Substitutions in a minibinder against immunity protein Imm1

The target is immunity protein Imm1 from Actinomycetes.

Target sequence: MAFTVMYHPDEAPAEVTTVAELDALLDRVTADAIEEDVPTYAEIVTADRQHILQIGLGQPDYSSLIYCDKPADILETSKGTVPMPDDSGFDYGGTWTDAPIDSAIPIPTARQAARTFLSSGGDRPTNLKWQKPEYGQPNQLAPNDLA

Starting binder sequence: MRTLYEDLLEIFRKYGSDVPRELRGAFQEVRILVFASGGEEELVIEALKKFIKKLPEFFEAILKKVSPEVRERLEKVREEVR

The predicted pose of the binder on its target:
Amino acid sequence: MAFTVMYHPDEAPAEVTTVAELDALLDRVTADAIEEDVPTYAEIVTADRQHILQIGLGQPDYSSLIYCDKPADILETSKGTVPMPDDSGFDYGGTWTDAPIDSAIPIPTARQAARTFLSSGGDRPTNLKWQKPEYGQPNQLAPNDLA
Amino acid sequence: MRTLYEDLLEIFRKYGSDVPRELRGAFQEVRILVFASGGEEELVIEALKKFIKKLPEFFEAILKKVSPEVRERLEKVREEVR
């Protein structure tokens, strides 16, 4: 069954079925992110759309992952093992998105997790530790910029 | 005619940076679920219900900013959450 990879919601999703296809696609997304100087989240989705791995691509020294298992109501992030810059994050659908606190892992670790996610049919990768996502302190901007 | 899926993607693009930092985790979960739906209407509605439940104040602020047609589609789902 083909997995779907989404990194620009305005573009048609890419389909991949093999590790080689996944690696080639993630290499291309990474190269584009570096060229544009816009690190980018890609989202890898099982055919039944019940398991999702989000992978950060294009930062020079780290990646960050989110794993979602819809039936189990699980949403987790990578447990960090490398430093994170103060403004850590990735573009997601045209919006800069902070990575969770303490979630940065080595890029090769993240890429191996993506391969494992595909080859297992959507299981949570076991080559890293996982944690509940937390984000930075509330930003006390001008009142209610949402209004 | 736009779909609810396309409405939500546009909303995320236009207003996603306005999400308060403490709500970014919940917002990220909603975005992941919407994108993963692939536009399947039942899955989009399920994700939108989670949006309404987890970020109700942000959702209400968005209702004031969107077009009447988009607002009507969003409000129809909101009524189902009750």
């Amino acid at each position: 069954m083909a997995f779907t990879v989404m990194y620009h919601p305005d573009e048609a999703p890419a389909e991949v079925t093999t590790v080689a296809e996944l690696d080639a696609l993630l290499d291309r997304v990474t190269a584009d992110a570096i060229e544009e100087d816009v690190p980018t989240y890609a989202e890898i989705v099982t055919a039944d759309r019940q398991h999702i791995l989000q992978i950060g691509l294009g930062q020079p020294d780290y990646s960050s992952l989110i794993y979602c298992d819809k039936p189990a109501d699980i949403l987790e992030t990578s447990k960090g093992t490398v430093p994170m810059p103060d403004d850590s994050g990735f573009d997601y659908g045209g919006t800069w998105t902070d990575a969770p606190i303490d979630s940065a892992i080595p890029i090769p670790t993240a890429r191996q997790a993506a391969r494992t996610f595909l080859s297992s049919g959507g299981d949570r990768p076991t080559n890293l530790k996982w944690q509940k996502p937390e984000y930075g302190q509330p930003n006390q901007l001008a009142p209610n910029d949402l209004a | 005619m736009r779909t609810l899926y396309e409405d939500l993607l546009e909303i995320f693009r236009k207003y996603g940076s306005d999400v308060p930092r403490e709500l970014r985790g919940a917002f990220q979960e909603v975005r992941i679920l919407v994108f993963a739906s692939g536009g399947e209407e039942e899955l989009v509605i399920e994700a939108l219900k989670k949006f309404i439940k987890k970020l109700p104040e942000f959702f209400e602020a968005i209702l004031k900013k969107v077009s009447p047609e988009v607002r009507e589609r969003l409000e129809k789902v909101r009524e189902e959450v009750r």

All structures and outcomes here are computed, so each comparison reflects a prediction rather than a laboratory measurement.

1. The first candidate changes binder phenylalanine 12 to isoleucine and arginine 31 to tyrosine. Predicted affinity is lower than for the starting design, which remains the current lead. In helix 1, position 12 loses its backbone hydrogen bond to target Thr95. In helix 2, Tyr31 still lies against target Tyr92 and bonds to its backbone, but gives up arginine's packing and hydrogen bond with target Thr97. Either loss could be responsible.

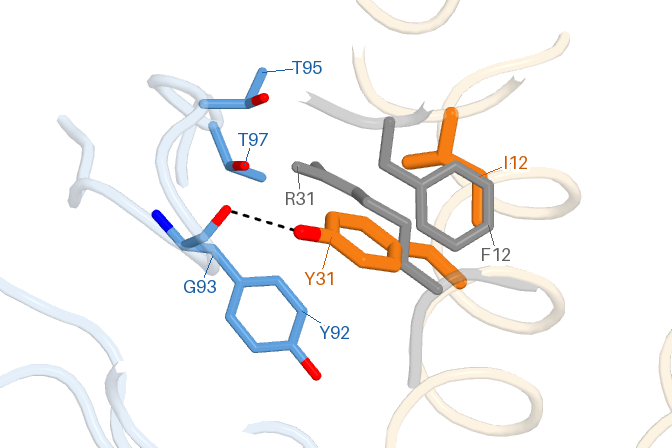
Arginine 31 to tyrosine and phenylalanine 12 to isoleucine, with old side chains gray, new ones orange, and target residues, including Tyr92, Thr95 and Thr97, blue. Throughout, dashed lines are the polar contacts of just the one model drawn; the discussion ignores those that don't recur across predictions.

2. Changing arginine 21 to valine in helix 2 leaves computed binding about level, and the substitution is not kept. Arginine rests along target Gly136, Gln137 and Pro138, whereas valine meets Tyr135 and Gly136 of the same loop. The binder's Phe12 also loses its bond to target Thr95. Position 21 appears not to need a positive charge.

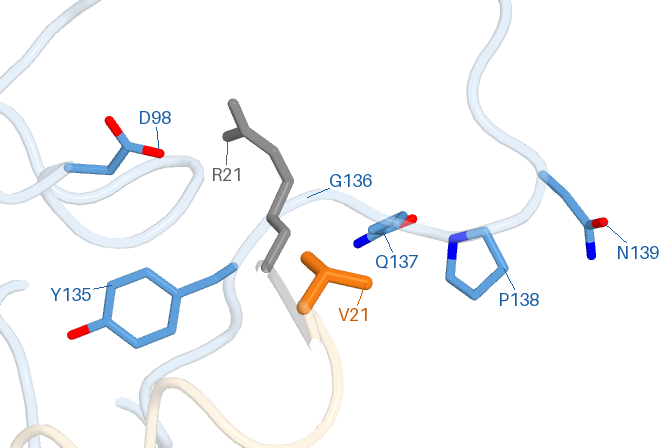
Arginine 21 to valine, beside target Tyr135, Gly136, Gln137 and Pro138.

3. With glutamate 22 to phenylalanine and arginine 31 to isoleucine, both in helix 2, computed binding goes down. Glu22 touches target Pro138, but Phe22 finds no stable partner. Ile31 stays against target Tyr92 and loses Thr97, to which its hydrocarbon side chain cannot donate a hydrogen bond. The two effects cannot be separated, and the current lead stands.

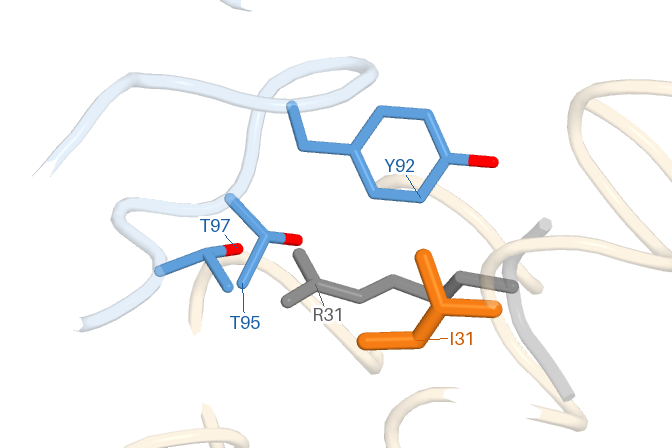
Arginine 31 to isoleucine, with target Tyr92, Thr95 and Thr97.

4. This candidate combines arginine 31 to glutamine with alanine 36 to methionine. Predicted affinity is much lower, and both are discarded. The binder cannot be placed reliably, so its new contacts are unknown. In the current lead, Ala36 of helix 2 fits against target Val45 and Ile52, where methionine may be too bulky. Glutamine may also fall short of target Thr97.

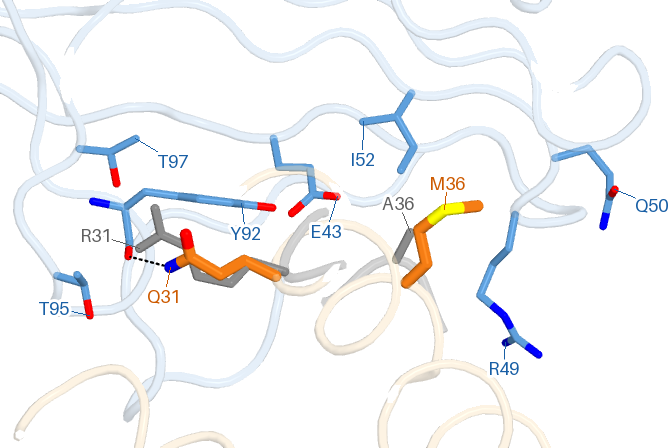
Alanine 36 to methionine and arginine 31 to glutamine, with target Arg49, Ile52, Tyr92 and Thr97.

5. Phenylalanine 12 to tryptophan, paired with arginine 31 to glutamate, sends computed binding sharply down, and neither is retained. No dependable arrangement of the complex emerges. Glutamate shortens the side chain and reverses the charge that faced target Tyr92 and Thr97, while tryptophan adds bulk near target Thr95. Either might disturb the fit.

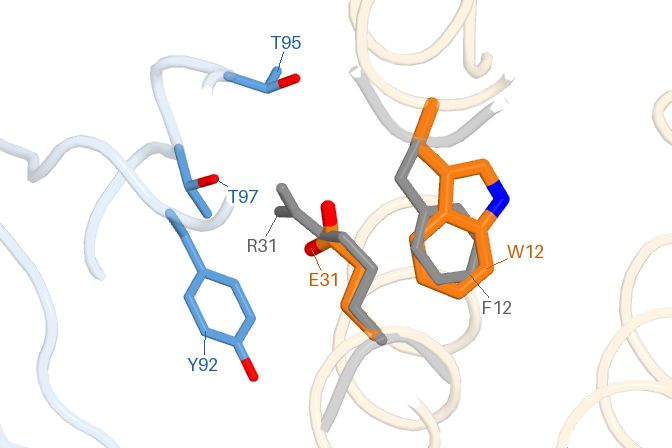
Arginine 31 to glutamate and phenylalanine 12 to tryptophan, with target Tyr92, Thr95 and Thr97.

6. Alanine 36 to aspartate and serine 37 to tyrosine give far lower predicted affinity, leaving the current lead in place. Both original residues, at the end of helix 2, hydrogen bond through their backbones to target Arg49. The candidate's position on the target is uncertain, but burying a charge against target Val45 and Ile52 is plausibly costly, and tyrosine may crowd the site.

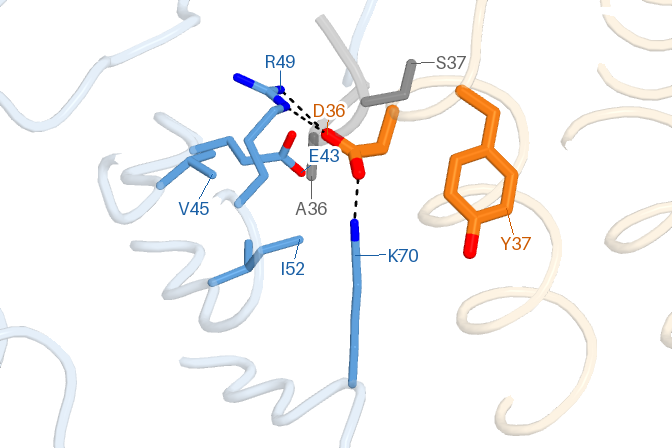
Alanine 36 to aspartate and serine 37 to tyrosine, with target Val45, Arg49, Ile52 and Lys70.

7. When arginine 24 to histidine accompanies arginine 31 to tyrosine, computed binding drops steeply, and the pair is set aside. His24, in helix 2, keeps contact with target Tyr135 but loses the salt bridge to target Asp98. Tyr31 again trades target Thr97 for the backbone of Tyr92. Elsewhere, binder Phe35 gains target Met6 and Glu43, while binder Phe12 and Ala36 lose target Thr95 and Val45, respectively. The larger fall than in candidate 1 suggests a cost from His24, without isolating it.

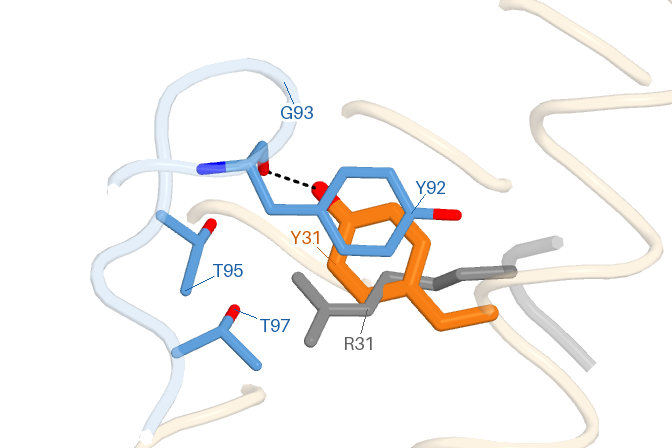
Arginine 31 to tyrosine, near target Tyr92, Gly93, Thr95 and Thr97.

8. Tyrosine 5 to tryptophan and phenylalanine 35 to methionine leave predicted affinity essentially unchanged and are not adopted. Tyr5 in helix 1 only grazes target Met6, and Trp5 has no lasting contact. In helix 2, Met35 keeps phenylalanine's contact with target Tyr92 but not Pro9, and binder Arg31 packs less against target Thr97. A flexible hydrophobic side chain seems adequate at position 35.

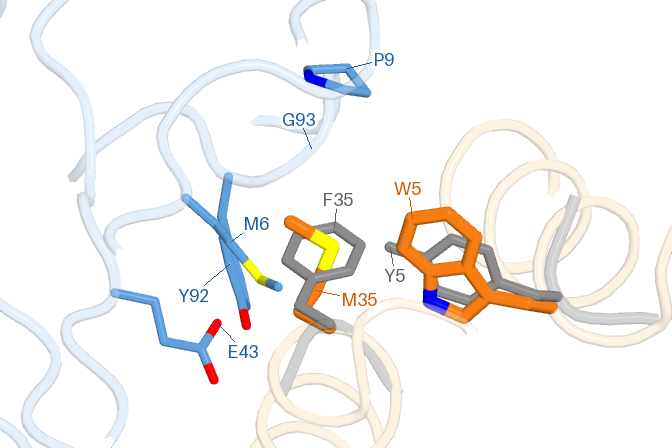
Phenylalanine 35 to methionine and tyrosine 5 to tryptophan, with target Met6, Pro9 and Tyr92.

9. Changing glycine 38 to glutamine makes computed binding go up, and this candidate becomes the current lead. Glycine, in the loop after helix 2, scarcely reaches target Arg49. Glutamine hydrogen bonds to target Thr4 and Arg49 and lies against Met6, Pro13 and Arg49. Filling this space apparently outweighs the loss of the backbone bonds from binder Phe12 and Ala36 and of binder Arg31's packing with target Thr97.

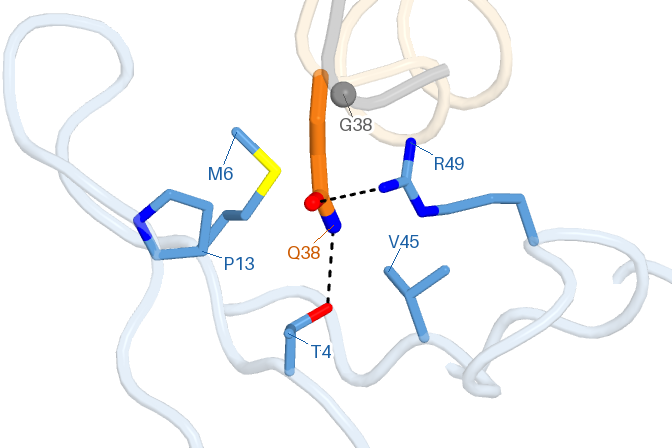
Glycine 38 to glutamine, among target Thr4, Met6, Pro13 and Arg49.

10. For arginine 31 to isoleucine with glutamine 38 to threonine, predicted affinity is much lower, so the current lead holds. Ile31 loses the hydrogen bond to target Thr97. The shorter Thr38 keeps target Met6 and a bond to Arg49 but no longer reaches Thr4 or Pro13. The salt bridge from binder Glu46 to target Lys70 also disappears, and new hydrogen bonds from binder Phe12 and Arg21 evidently do not compensate.

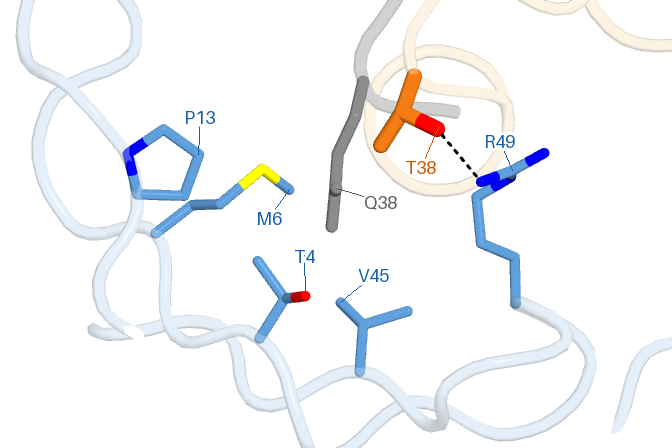
Glutamine 38 to threonine, among target Thr4, Met6, Pro13 and Arg49.

11. This candidate combines arginine 21 to valine with glutamine 28 to methionine. Predicted affinity is higher, and both are carried forward. Val21 adds target Tyr135 to the existing Gly136 and Gln137 contacts. In helix 2, Met28 gives up a hydrogen bond to target Gln54 and packs against Ile66 as well as Tyr92. Binder Arg31 gains a bond to the target Tyr92 backbone, and binder Lys54 pairs with target Asp73, although binder Arg24 loses target Asp98. Since Val21 alone is neutral in candidate 2, hydrophobic packing by Met28 is the likelier cause.

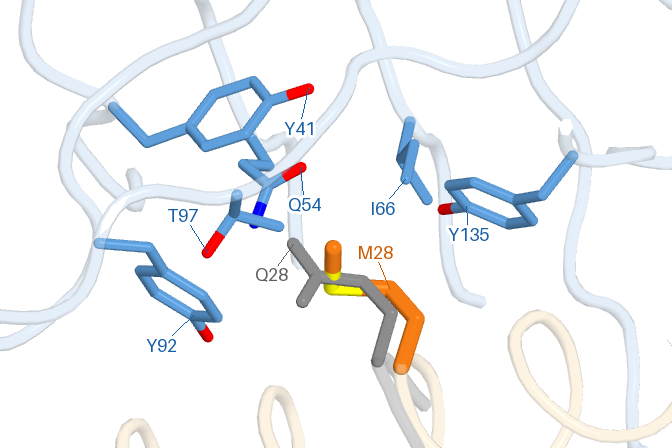
Glutamine 28 to methionine, with target Gln54, Ile66 and Tyr92.

12. On changing isoleucine 32 to alanine, computed binding goes down, and isoleucine stays. From helix 2, Ile32 presses against target Glu43, Ile52 and Ile66 and makes a backbone hydrogen bond to Tyr92. Alanine only brushes this surface, probably leaving a largely hydrophobic site underfilled. Binder Arg31 also loses its bond to the target Tyr92 backbone.

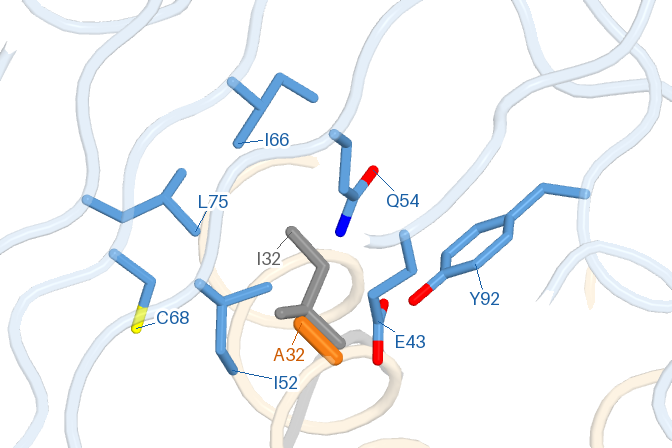
Isoleucine 32 to alanine, facing target Glu43, Ile52, Ile66 and Tyr92.

13. Phenylalanine 35 to methionine and glutamine 38 to tyrosine make little difference to predicted affinity, and neither is kept. Met35 exchanges target Met6 for Pro9 while holding Tyr92. Tyr38 preserves glutamine's packing and its hydrogen bond to target Thr4, though not the one to Arg49. A long side chain with a polar tip may be what suits position 38.

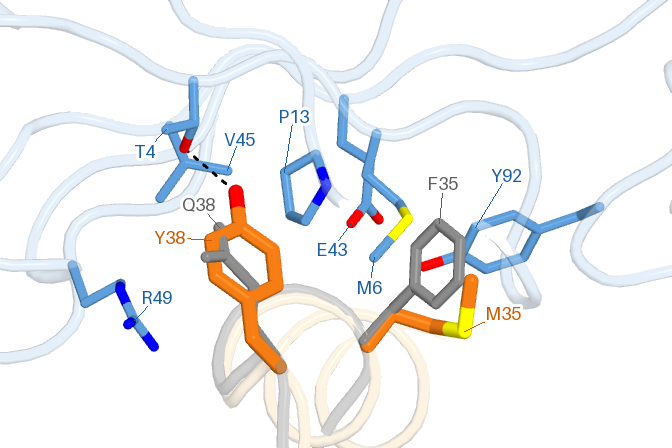
Glutamine 38 to tyrosine and phenylalanine 35 to methionine, with target Thr4, Met6, Arg49 and Tyr92.

14. With isoleucine 32 to proline and glutamate 46 to aspartate, computed binding falls greatly, and the current lead is retained. The modelled complex is too uncertain to assign contacts. Proline lacks a backbone amide hydrogen and probably distorts helix 2 where isoleucine met target Ile52 and Ile66. In helix 3, the shorter aspartate may also miss glutamate's salt bridge to target Lys70.

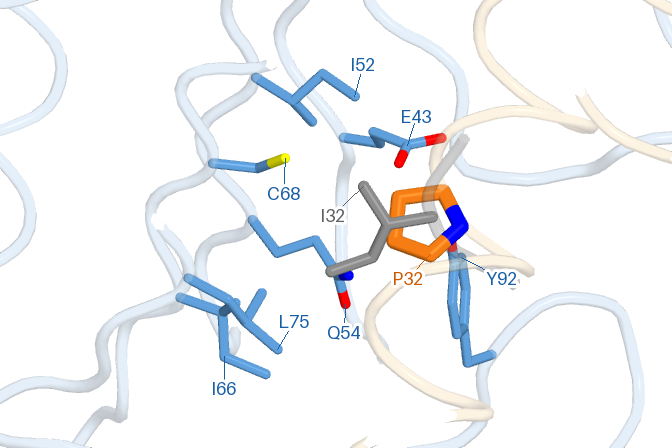
Isoleucine 32 to proline, with target Glu43, Ile52, Ile66 and Tyr92.

15. Leucine 33 to glutamate and leucine 43 to aspartate give higher predicted affinity, and both enter the current lead. Glu33 in helix 2 lies against target Lys70, as leucine did. Asp43 in helix 3 replaces simple packing on target Arg49 with a salt bridge, while binder Glu40 shifts from bridging that arginine to resting against it. Acidic residues plausibly complement these basic ones, although neither substitution is tested alone.

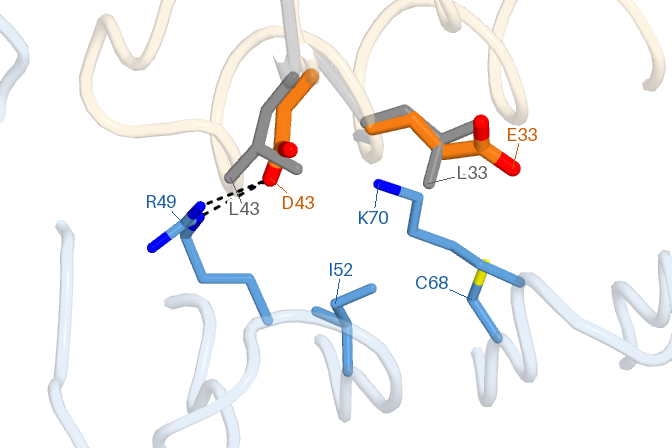
Leucine 33 to glutamate and leucine 43 to aspartate, near target Arg49 and Lys70.

16. After valine 21 to isoleucine and glycine 25 to aspartate, computed binding is about the same, and the current lead is unchanged. Ile21 meets the same target loop residues as valine. Gly25 in helix 2 hardly contacts target Leu75 and Tyr135, whereas Asp25 forms a salt bridge with target Lys132 and touches Pro133. The contacts do not explain why these additions bring no gain.

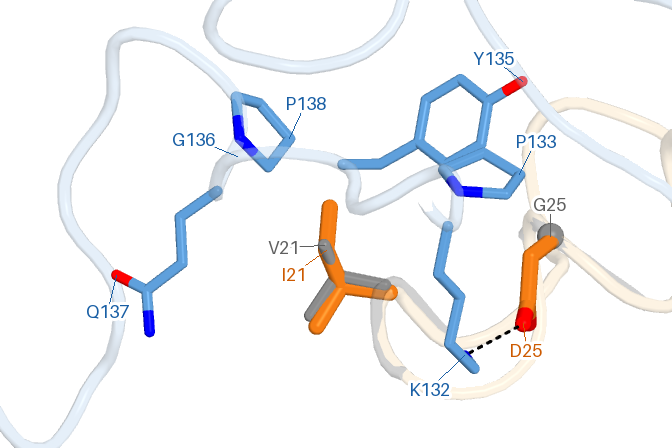
Valine 21 to isoleucine and glycine 25 to aspartate, with target Lys132, Pro133 and Tyr135.

17. Threonine 3 to serine with aspartate 18 to alanine yields similar predicted affinity, and the pair is not taken forward. Neither residue at position 3, near the binder's amino terminus, engages the target consistently. Ala18 in helix 1 gains a contact with target Leu146 that aspartate lacked, and binder Lys14 adds a backbone bond to target Asn144. These contacts with the target's tail seem to contribute little.

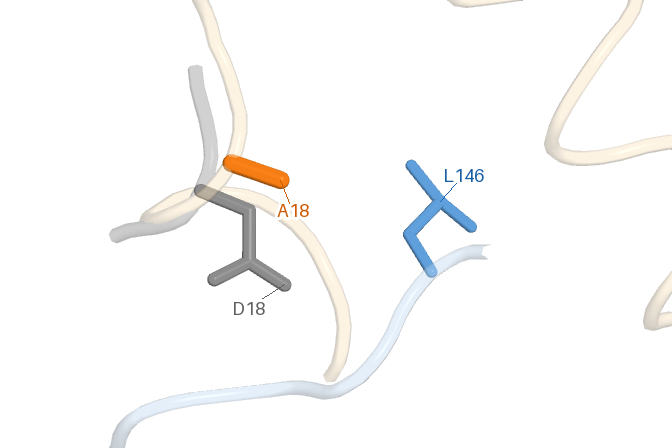
Aspartate 18 to alanine, beside target Leu146.

18. Changing glutamate 33 to alanine lowers predicted affinity, so glutamate is kept. Ala33 loses the contact with target Lys70, and added packing of binder Gln38 against target Arg49 does not make up for it. Because leucine and glutamate both reach that lysine, length may matter here as well as charge.

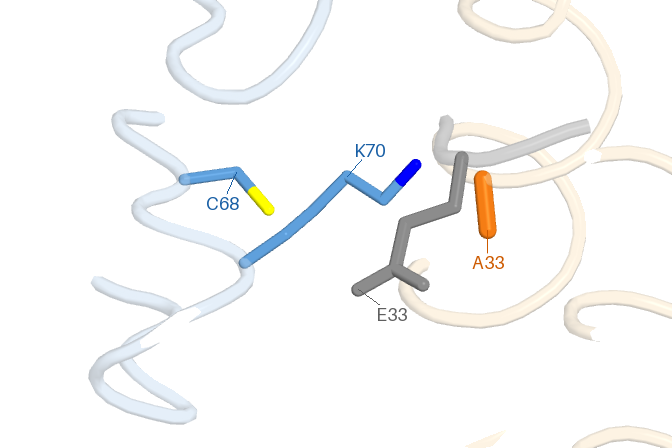
Glutamate 33 to alanine, beside target Cys68 and Lys70.

The best design overall is candidate 15, with far higher predicted affinity than the start and a confidently modelled interface. It carries arginine 21 to valine, glutamine 28 to methionine, leucine 33 to glutamate, glycine 38 to glutamine and leucine 43 to aspartate.

Final binder sequence: MRTLYEDLLEIFRKYGSDVPVELRGAFMEVRIEVFASQGEEEDVIEALKKFIKKLPEFFEAILKKVSPEVRERLEKVREEVR

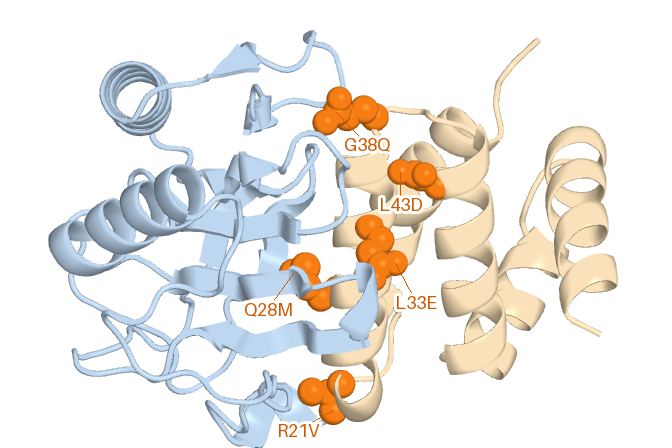
The final complex, with the target pale blue, the binder pale orange and side chains that differ from the start as orange spheres.

The predictions favor a binder whose second helix lays hydrophobic side chains across target Val45, Ile52, Ile66 and Tyr92. That means isoleucine at binder position 32, probably methionine at 28, phenylalanine or methionine at 35, and probably a small residue at 36. Binder Arg31 borders this patch and hydrogen bonds to target Thr97 and the Tyr92 backbone. Every candidate replacing it has lower predicted affinity, although each also carries another substitution.

Around this core, the predictions favor a long hydrogen-bonding side chain at binder position 38, reaching target Thr4, Met6 and Pro13. They also favor acids at binder positions 33 and 43, taken together, facing target Lys70 and Arg49, while binder Lys50 and Lys54 pair with target Asp73. Binder position 21 is tolerant, and extra contacts with the target's tail offer no clear computed benefit. The changes to avoid are alanine at 32 or 33 and, on the evidence of paired substitutions, proline at 32, histidine at 24, threonine at 38, and added bulk or charge at 36 and 37.